# Shaping a nanobody against a bacterial HTH-like domain-containing protein

Target, the HTH-like domain-containing protein: MIEEIRKAVHDAAQGNQKIAMFHFQVLKNAAALESVDPESFCREIGVPATYKTEFRKMLSLARIIRQQGARLV

Starting binder, a nanobody: ELQLVESGGGLVQAGGSLTVSCAASGFTFSDYHMGWSRQAPGKERELVAMIFTEGGTLYADTVEGRFTISRDNAKNTLYLQMNSLKPEDTAMYYCVAGKDLDPSLFTGRYAYWGQGTQVTVSG

Backbone model:
Amino acid sequence: MIEEIRKAVHDAAQGNQKIAMFHFQVLKNAAALESVDPESFCREIGVPATYKTEFRKMLSLARIIRQQGARLV
Amino acid sequence: ELQLVESGGGLVQAGGSLTVSCAASGFTFSDYHMGWSRQAPGKERELVAMIFTEGGTLYADTVEGRFTISRDNAKNTLYLQMNSLKPEDTAMYYCVAGKDLDPSLFTGRYAYWGQGTQVTVSG
């Protein structure tokens, strides 16, 4: 999971899509990431610590998405 | 001026297929997350599908496996292929767009949307 997320985020940087892929990957994997420390996650993915805020935002958004009866594929 | 125009709706028998389209103009299409929302009579709007700028997709549980969202950035057009249609899919289908991943994009409150296209599934 973590290595797959890291690869996807860094591969997306070529298309100026790094933050967009980070958002999608956190949303997609939100259930498994709910207990993960945001700072540790950003370090393992290899993104700046300022991404911690985006990590928390996407976990919150994932709960709203599930409440709507939808899921990422 | 951002504009979204849906088309392709109609009457179809249960078990049938239909494709609806959304022509977009007035913005850089590839910078926007795009999606479909629907509203049946007497019901609240519900998210059907979304396709993100990086290509990821999201589907409502009720349509996953039957509907396919896609986009053609060269034509500024969003598509929804609907297969195995059921009477409960009967609704007005709206094209929606948003630049930021904000809860309003998923709840339909502040998303841009068009006038809609009616899909009616009988049988």

The site combines a largely hydrophobic helical surface with the target's terminal strand. The binder's CDR2 loop pairs with that strand and reaches target M21, F24 and I65, while CDR3 lies against the helices around target L61. Binder framework residues D61 and E64 form salt bridges with target R71.

All structures and outcomes here are computed, not measured. Each design modifies the reference, the best design so far, and its changes carry forward only if it becomes the new reference. Numbering is sequential along each chain, and residues belong to the binder unless labelled "target".

## Design 1

Q: L58 rests on target I65, A70, R71 and L72, and L101 on target H23 and M58. Could you tell me whether L58I with L101K improves affinity?

A: No, predicted affinity drops sharply, and no reliable binding pose emerges. Altered branching at 58 or a charge near hydrophobic surface could be responsible.

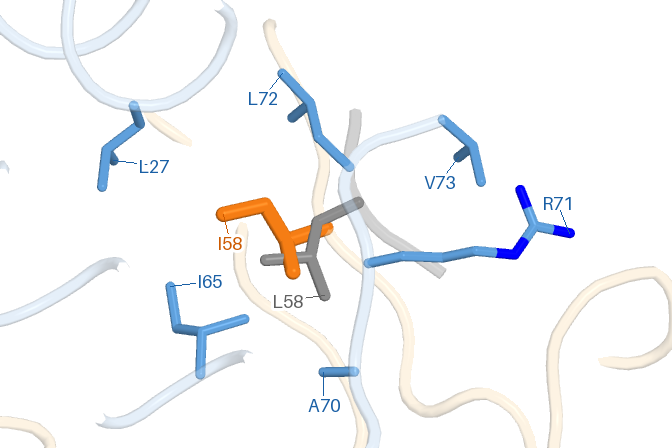
L58I beside target I65, A70 and L72, with the old side chain gray, the new one orange and target residues blue. In every panel, a dashed line is a polar contact in that particular model; the description keeps to bonds found in a majority of the models.

## Design 2

Q: T53 grazes target Q17 and A20, T57 pairs with target V73, L58 lies between helix and strand, and F106 contacts target L61 and I65. How do T53N, T57D, L58I and F106R affect complex formation?

A: It is predicted to be strongly disfavoured. The binder finds no convincing placement, perhaps partly because arginine brings charge onto a hydrophobic patch.

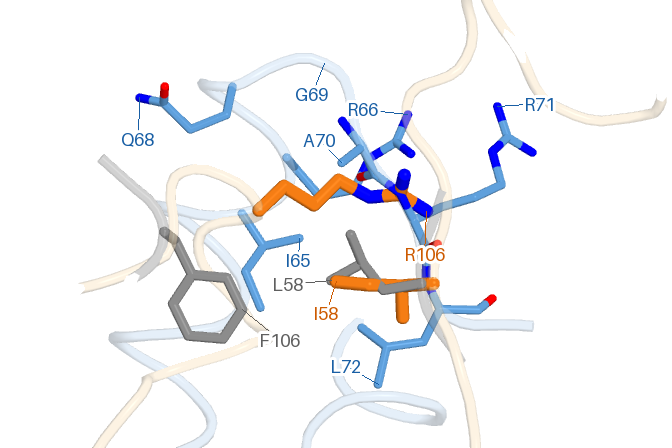
L58I and F106R, laid onto the reference pose near target I65, Q68 and L72.

## Design 3

Q: T57 hydrogen-bonds to the backbone of target V73, and F106 covers target L61 and I65. Is T57K with F106I affinity-enhancing, affinity-reducing or neutral?

A: Affinity-enhancing, by prediction, so this becomes the reference. Both positions keep their contacts, while L101 shifts from target M58 to target L61. Backbone pairing can tolerate a new side chain, and isoleucine may fit the helix better, but neither change is isolated.

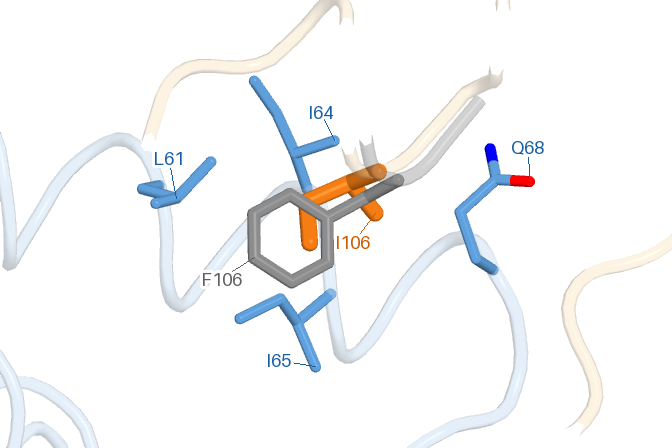
F106I beside target L61, I64 and I65.

## Design 4

Q: D100 and L105 have no lasting contacts, while I106 touches target L61 and I65. Would D100G, L105F and I106L disrupt binding?

A: Yes, predicted binding is severely disrupted. L106 keeps the same partners, L101 regains target M58 and E54 loses target A20. These small shifts do not explain so large a loss.

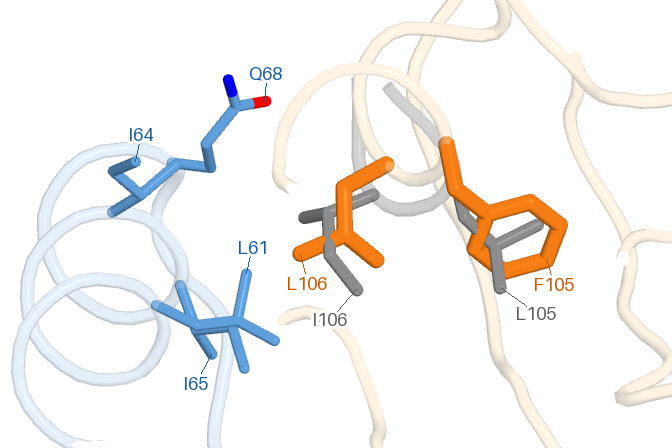
I106L and L105F, shown with target L61, I64 and I65.

## Design 5

Q: L58 sits against target I65, A70 and L72, and L101 contacts target L61, which D102 grazes. Do L58Y, L101Y and D102I improve affinity?

A: No, predicted affinity falls steeply, with no dependable pose. The aromatic rings may be too bulky for spaces that accommodate leucine.

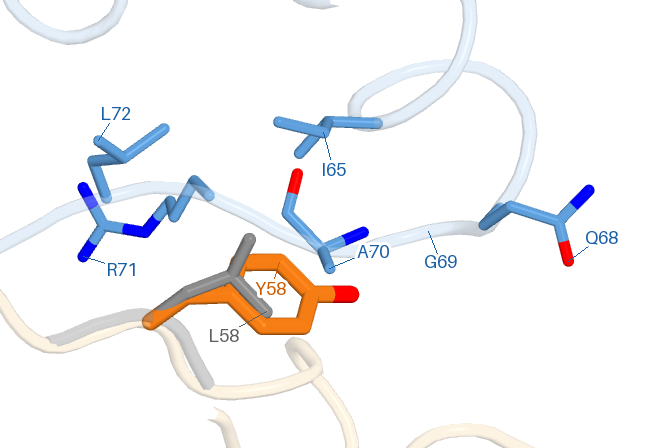
L58Y, laid onto the reference pose near target I65, A70 and L72.

## Design 6

Q: E54 contacts target A20, M21 and F24, G56 brushes target F24, G98 has no steady partner, and I106 meets target L61 and I65. What do E54Q, G56A, G98A and I106F do to complex formation?

A: It is predicted to be disfavoured. Q54 loses target A20, although A56 settles on target F24 and F106 adds target I64. Replacing glycines may strain the loops enough to outweigh the added packing.

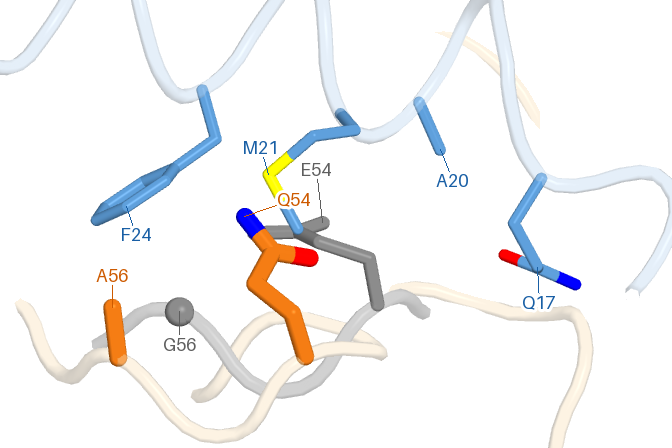
E54Q and G56A beside target A20, M21 and F24.

## Design 7

Q: T53 skims target Q17 and A20, E54 contacts target A20, M21 and F24, and T107 grazes target I64 and Q68. How would you classify T53V, E54R and T107E together?

A: Affinity-reducing, in the prediction. E107 reaches target I64, but R54 moves to target Q17 and A20, and both it and F52 lose target F24. Uncovering that ring plausibly costs hydrophobic burial.

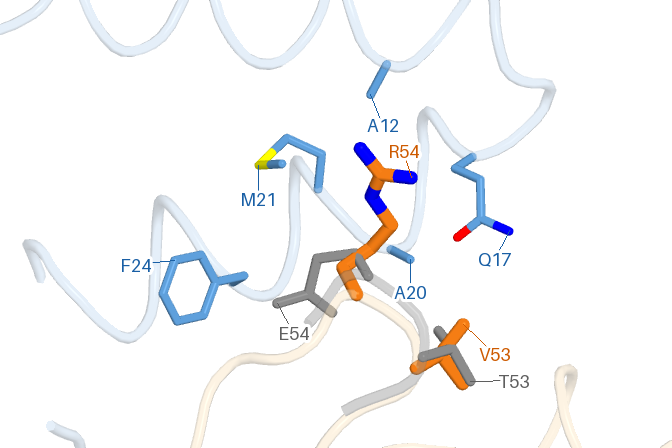
E54R and T53V beside target Q17, A20 and F24.

## Design 8

Q: L58 nestles against target I65, A70 and L72, and D102 brushes target L61. Would L58D with D102G disrupt binding?

A: Yes, modelled binding is badly disrupted, leaving no credible pose. Burying aspartate among nonpolar groups is probably costly, and glycine may also loosen CDR3.

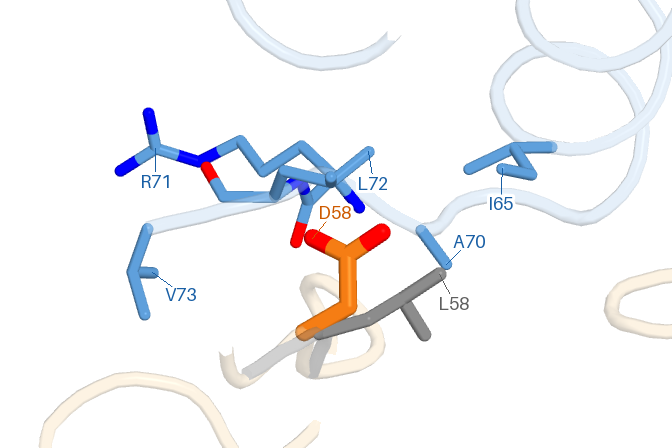
L58D, laid onto the reference pose near target I65, A70 and L72.

## Design 9

Q: E54 contacts target A20, M21 and F24, G56 grazes target F24, K57 pairs with target V73, and I106 meets target L61 and I65. Do E54Q, G56A, K57R and I106F improve affinity?

A: No, predicted affinity drops. R57 keeps the backbone bond, and Q54 and A56 touch target F24. However, F52 loses that ring, P103 loses target L61 and F106 has no steady contact, suggesting poorer seating of both loops.

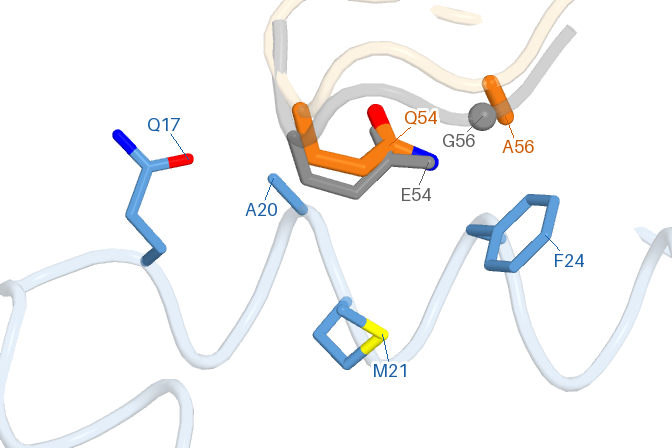
E54Q and G56A near target A20, M21 and F24.

## Design 10

Q: T53 lightly touches target Q17 and A20, while E54 spans target A20, M21 and F24. How does T53H with E54T affect complex formation?

A: It is predicted to be disfavoured. H53 grazes target A20, the only partner T54 retains. Lost packing there may outweigh new CDR3 contacts with target M58 and I64.

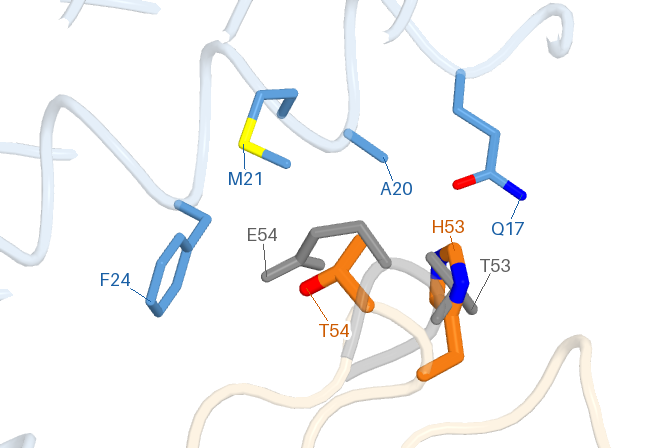
E54T and T53H beside target Q17, A20 and F24.

## Design 11

Q: E54 lies on target A20, M21 and F24, while L105 and A111 lack steady partners. Are E54Q, L105F and A111S together enhancing, reducing or neutral?

A: About neutral for predicted affinity, so the reference stays. Q54 keeps target A20 and F24, L101 gains target M58, and L101 and P103 lose target L61. The negative charge at 54 appears dispensable.

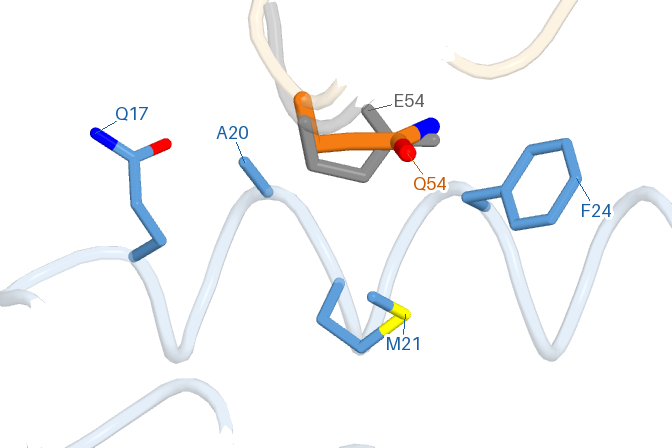
E54Q beside target A20, M21 and F24.

## Design 12

Q: E54 contacts target A20, M21 and F24, L101 touches target L61, and D100 and L105 make no lasting contact. Would E54V, D100P, L101D and L105I disrupt binding?

A: No, they enhance predicted binding, giving a new reference. V54 adds target Q17, F52 gains target L27 and P103 gains target M58. P100 and D101 only skim the surface, and the salt bridges to target R71 are lost. Valine may suit this mostly nonpolar patch, and proline may stiffen CDR3, but their contributions cannot be separated.

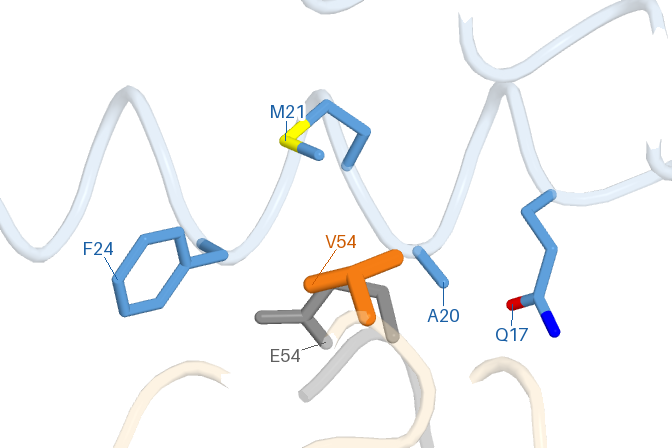
E54V beside target Q17, A20, M21 and F24.

## Design 13

Q: S30 grazes target Q17, and D102 target H23. F52 contacts target F24, L27 and L72, and I106 target L61 and I65. Do S30R, F52Y, D102L and I106L improve affinity?

A: No, predicted affinity drops greatly. Y52 loses target L72, while the other positions keep their partners. The added hydroxyl may fit poorly among hydrophobic residues. I106L, shared with design 4, is also suspect.

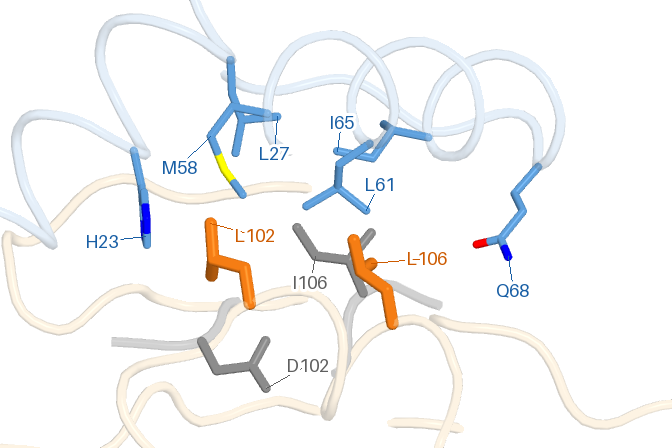
I106L and D102L, shown with target H23, L61 and I65.

## Design 14

Q: T53 hydrogen-bonds to target Q17, and V54 covers target Q17, A20, M21 and F24. D101 grazes target I19 and H23, and P103 contacts target H23, M58 and L61. How do T53A, V54Q, D101S and P103L affect complex formation?

A: It is predicted to be disfavoured. A53 loses its hydrogen bond, though Q54 and S30 gain backbone bonds to target Q17, and L103 keeps proline's partners. The new polar bonds may not repay the loss of valine's hydrophobic fit.

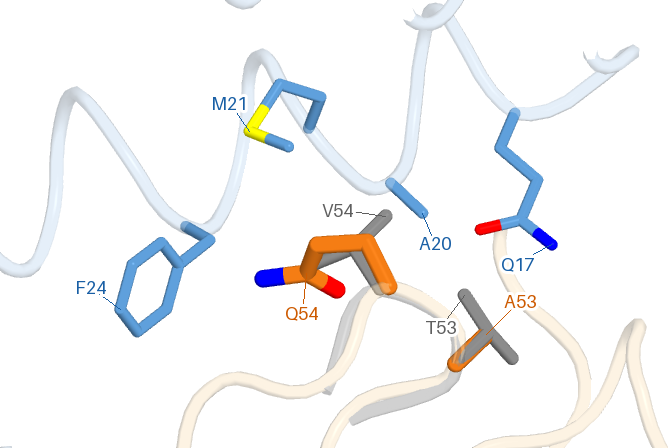
V54Q and T53A beside target Q17, M21 and F24.

## Design 15

Q: L58 touches target I65, A70 and L72, and D101 skims target I19 and H23. How would you classify L58I with D101E?

A: Affinity-reducing, as computed. I58 loses target A70, and E101 only brushes target H23. Isoleucine branches closer to the backbone and probably fills this space less well.

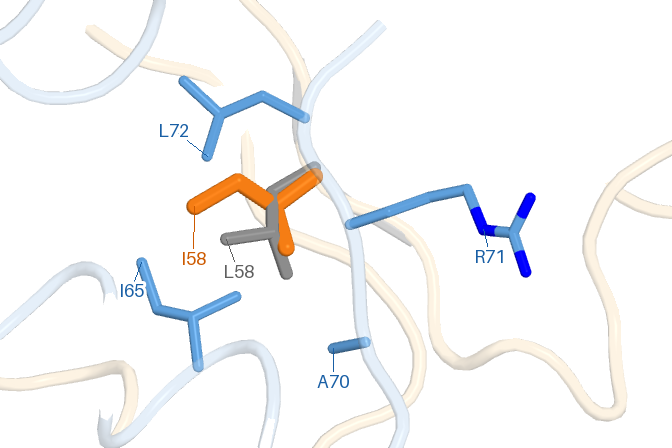
L58I beside target I65, A70 and L72.

## Design 16

Q: T53 bonds to target Q17, V54 covers target Q17, A20, M21 and F24, and P103 meets target H23, M58 and L61. Would T53A, V54E and P103L disrupt binding?

A: Yes, predicted binding suffers heavily. L103 keeps the same partners, but A53 disengages and E54 retains only target M21 and F24. Losing the hold on target Q17 and A20 while adding charge is a likely cause.

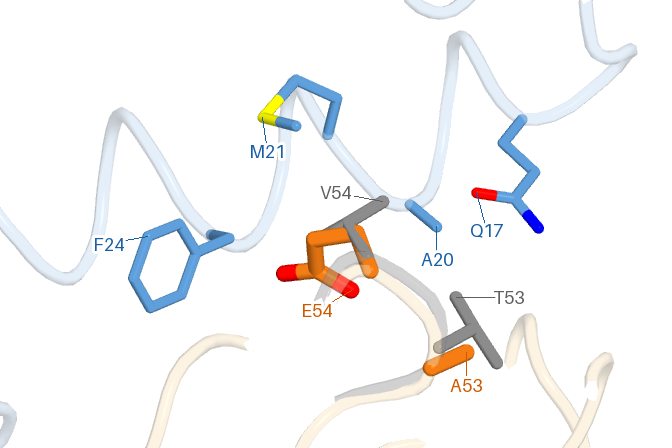
V54E and T53A beside target Q17, A20 and F24.

## Design 17

Q: F52 contacts target F24, L27 and L72, and L58 target I65, A70 and L72. Y59 pairs with target R71 and rests on target V73, while D101 grazes target I19 and H23. Do F52W, L58Q, Y59D and D101T improve affinity?

A: No, predicted affinity plunges, and no trustworthy pose remains. Extra bulk at 52 and polar groups at 58 and 59 may together unseat CDR2.

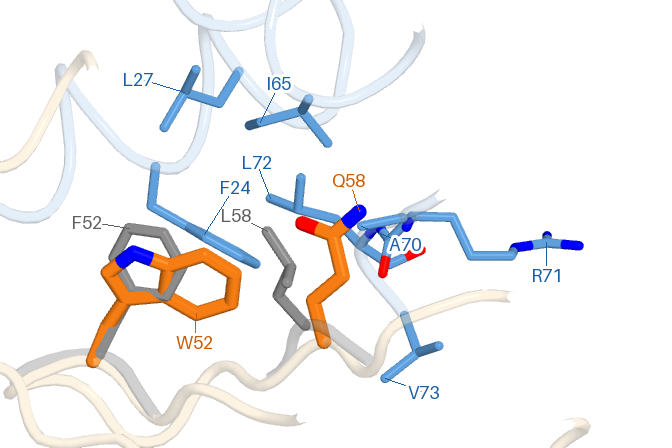
F52W and L58Q, laid onto the reference pose near target F24, I65 and L72.

## Design 18

Q: T53 hydrogen-bonds to target Q17, P103 contacts target H23, M58 and L61, and S104 has no steady partner. What do T53A, P103L and S104G do to complex formation?

A: It is predicted to be favoured, making this the reference. A53 grazes target Q17 and A20, L103 keeps proline's partners, and I106 gains a backbone hydrogen bond to target Q68. Designs 14 and 16 also carry T53A and P103L, so the difference probably lies in keeping V54, in glycine letting CDR3 adjust, or both.

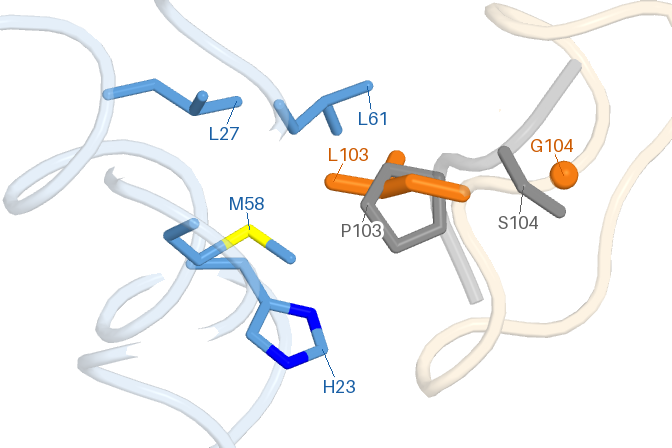
P103L and S104G, shown with target H23, M58 and L61.

## Design 19

Q: V54 covers target Q17, A20, M21 and F24, and L58 target I65, A70 and L72. P100 skims target I19, A20 and H23, while I106 engages target L61, I65 and Q68. How would you classify V54T, L58H, P100L and I106V together?

A: Strongly affinity-reducing, by prediction, with no reliable pose. Added polarity at 54 and 58 and a smaller side chain at 106 may weaken several hydrophobic patches at once.

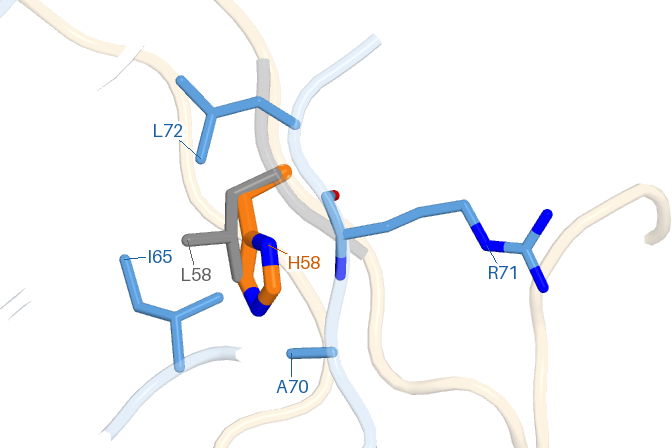
L58H, laid onto the reference pose near target I65, A70 and L72.

## What this target wants

Design 18 is the best overall: ELQLVESGGGLVQAGGSLTVSCAASGFTFSDYHMGWSRQAPGKERELVAMIFAVGGKLYADTVEGRFTISRDNAKNTLYLQMNSLKPEDTAMYYCVAGKPDDLGIITGRYAYWGQGTQVTVSG

It carries T53A, E54V, T57K, D100P, L101D, P103L, S104G, L105I and F106I. It is predicted to bind far better than the start, with moderate confidence in the modelled interface.

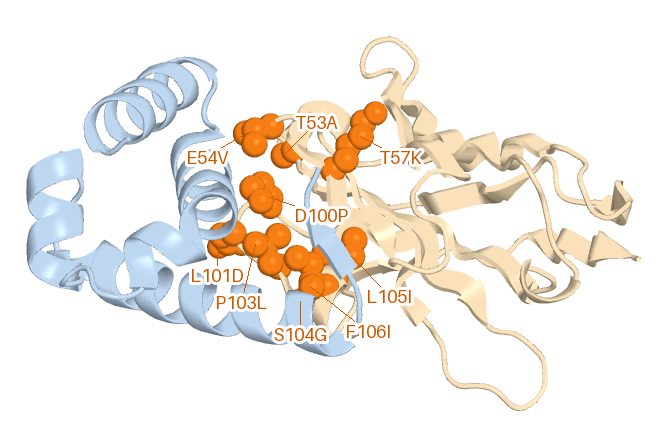
The final complex, with the target pale blue, the binder pale orange and side chains that differ from the start as orange spheres.

The predictions favour closely fitted hydrophobic side chains beside a paired strand. In CDR2, they favour phenylalanine at 52 against target F24, L27 and L72, compact valine at 54 against target A20, M21 and F24, and leucine at 58 against target I65, A70 and L72. The backbones of K57, Y59 and D61 hold target V73, R71 and G69. In CDR3, they favour leucine at 103, accompanied by glycine at 104, against target H23, M58 and L61, and isoleucine at 106 against target L61 and I65.

They argue most consistently against replacing L58, even with isoleucine. Larger rings at 52, polar replacements for V54 and substitutes for I106 also accompany weaker predicted binding. Because every design combines changes, these preferences are inferred from recurring patterns.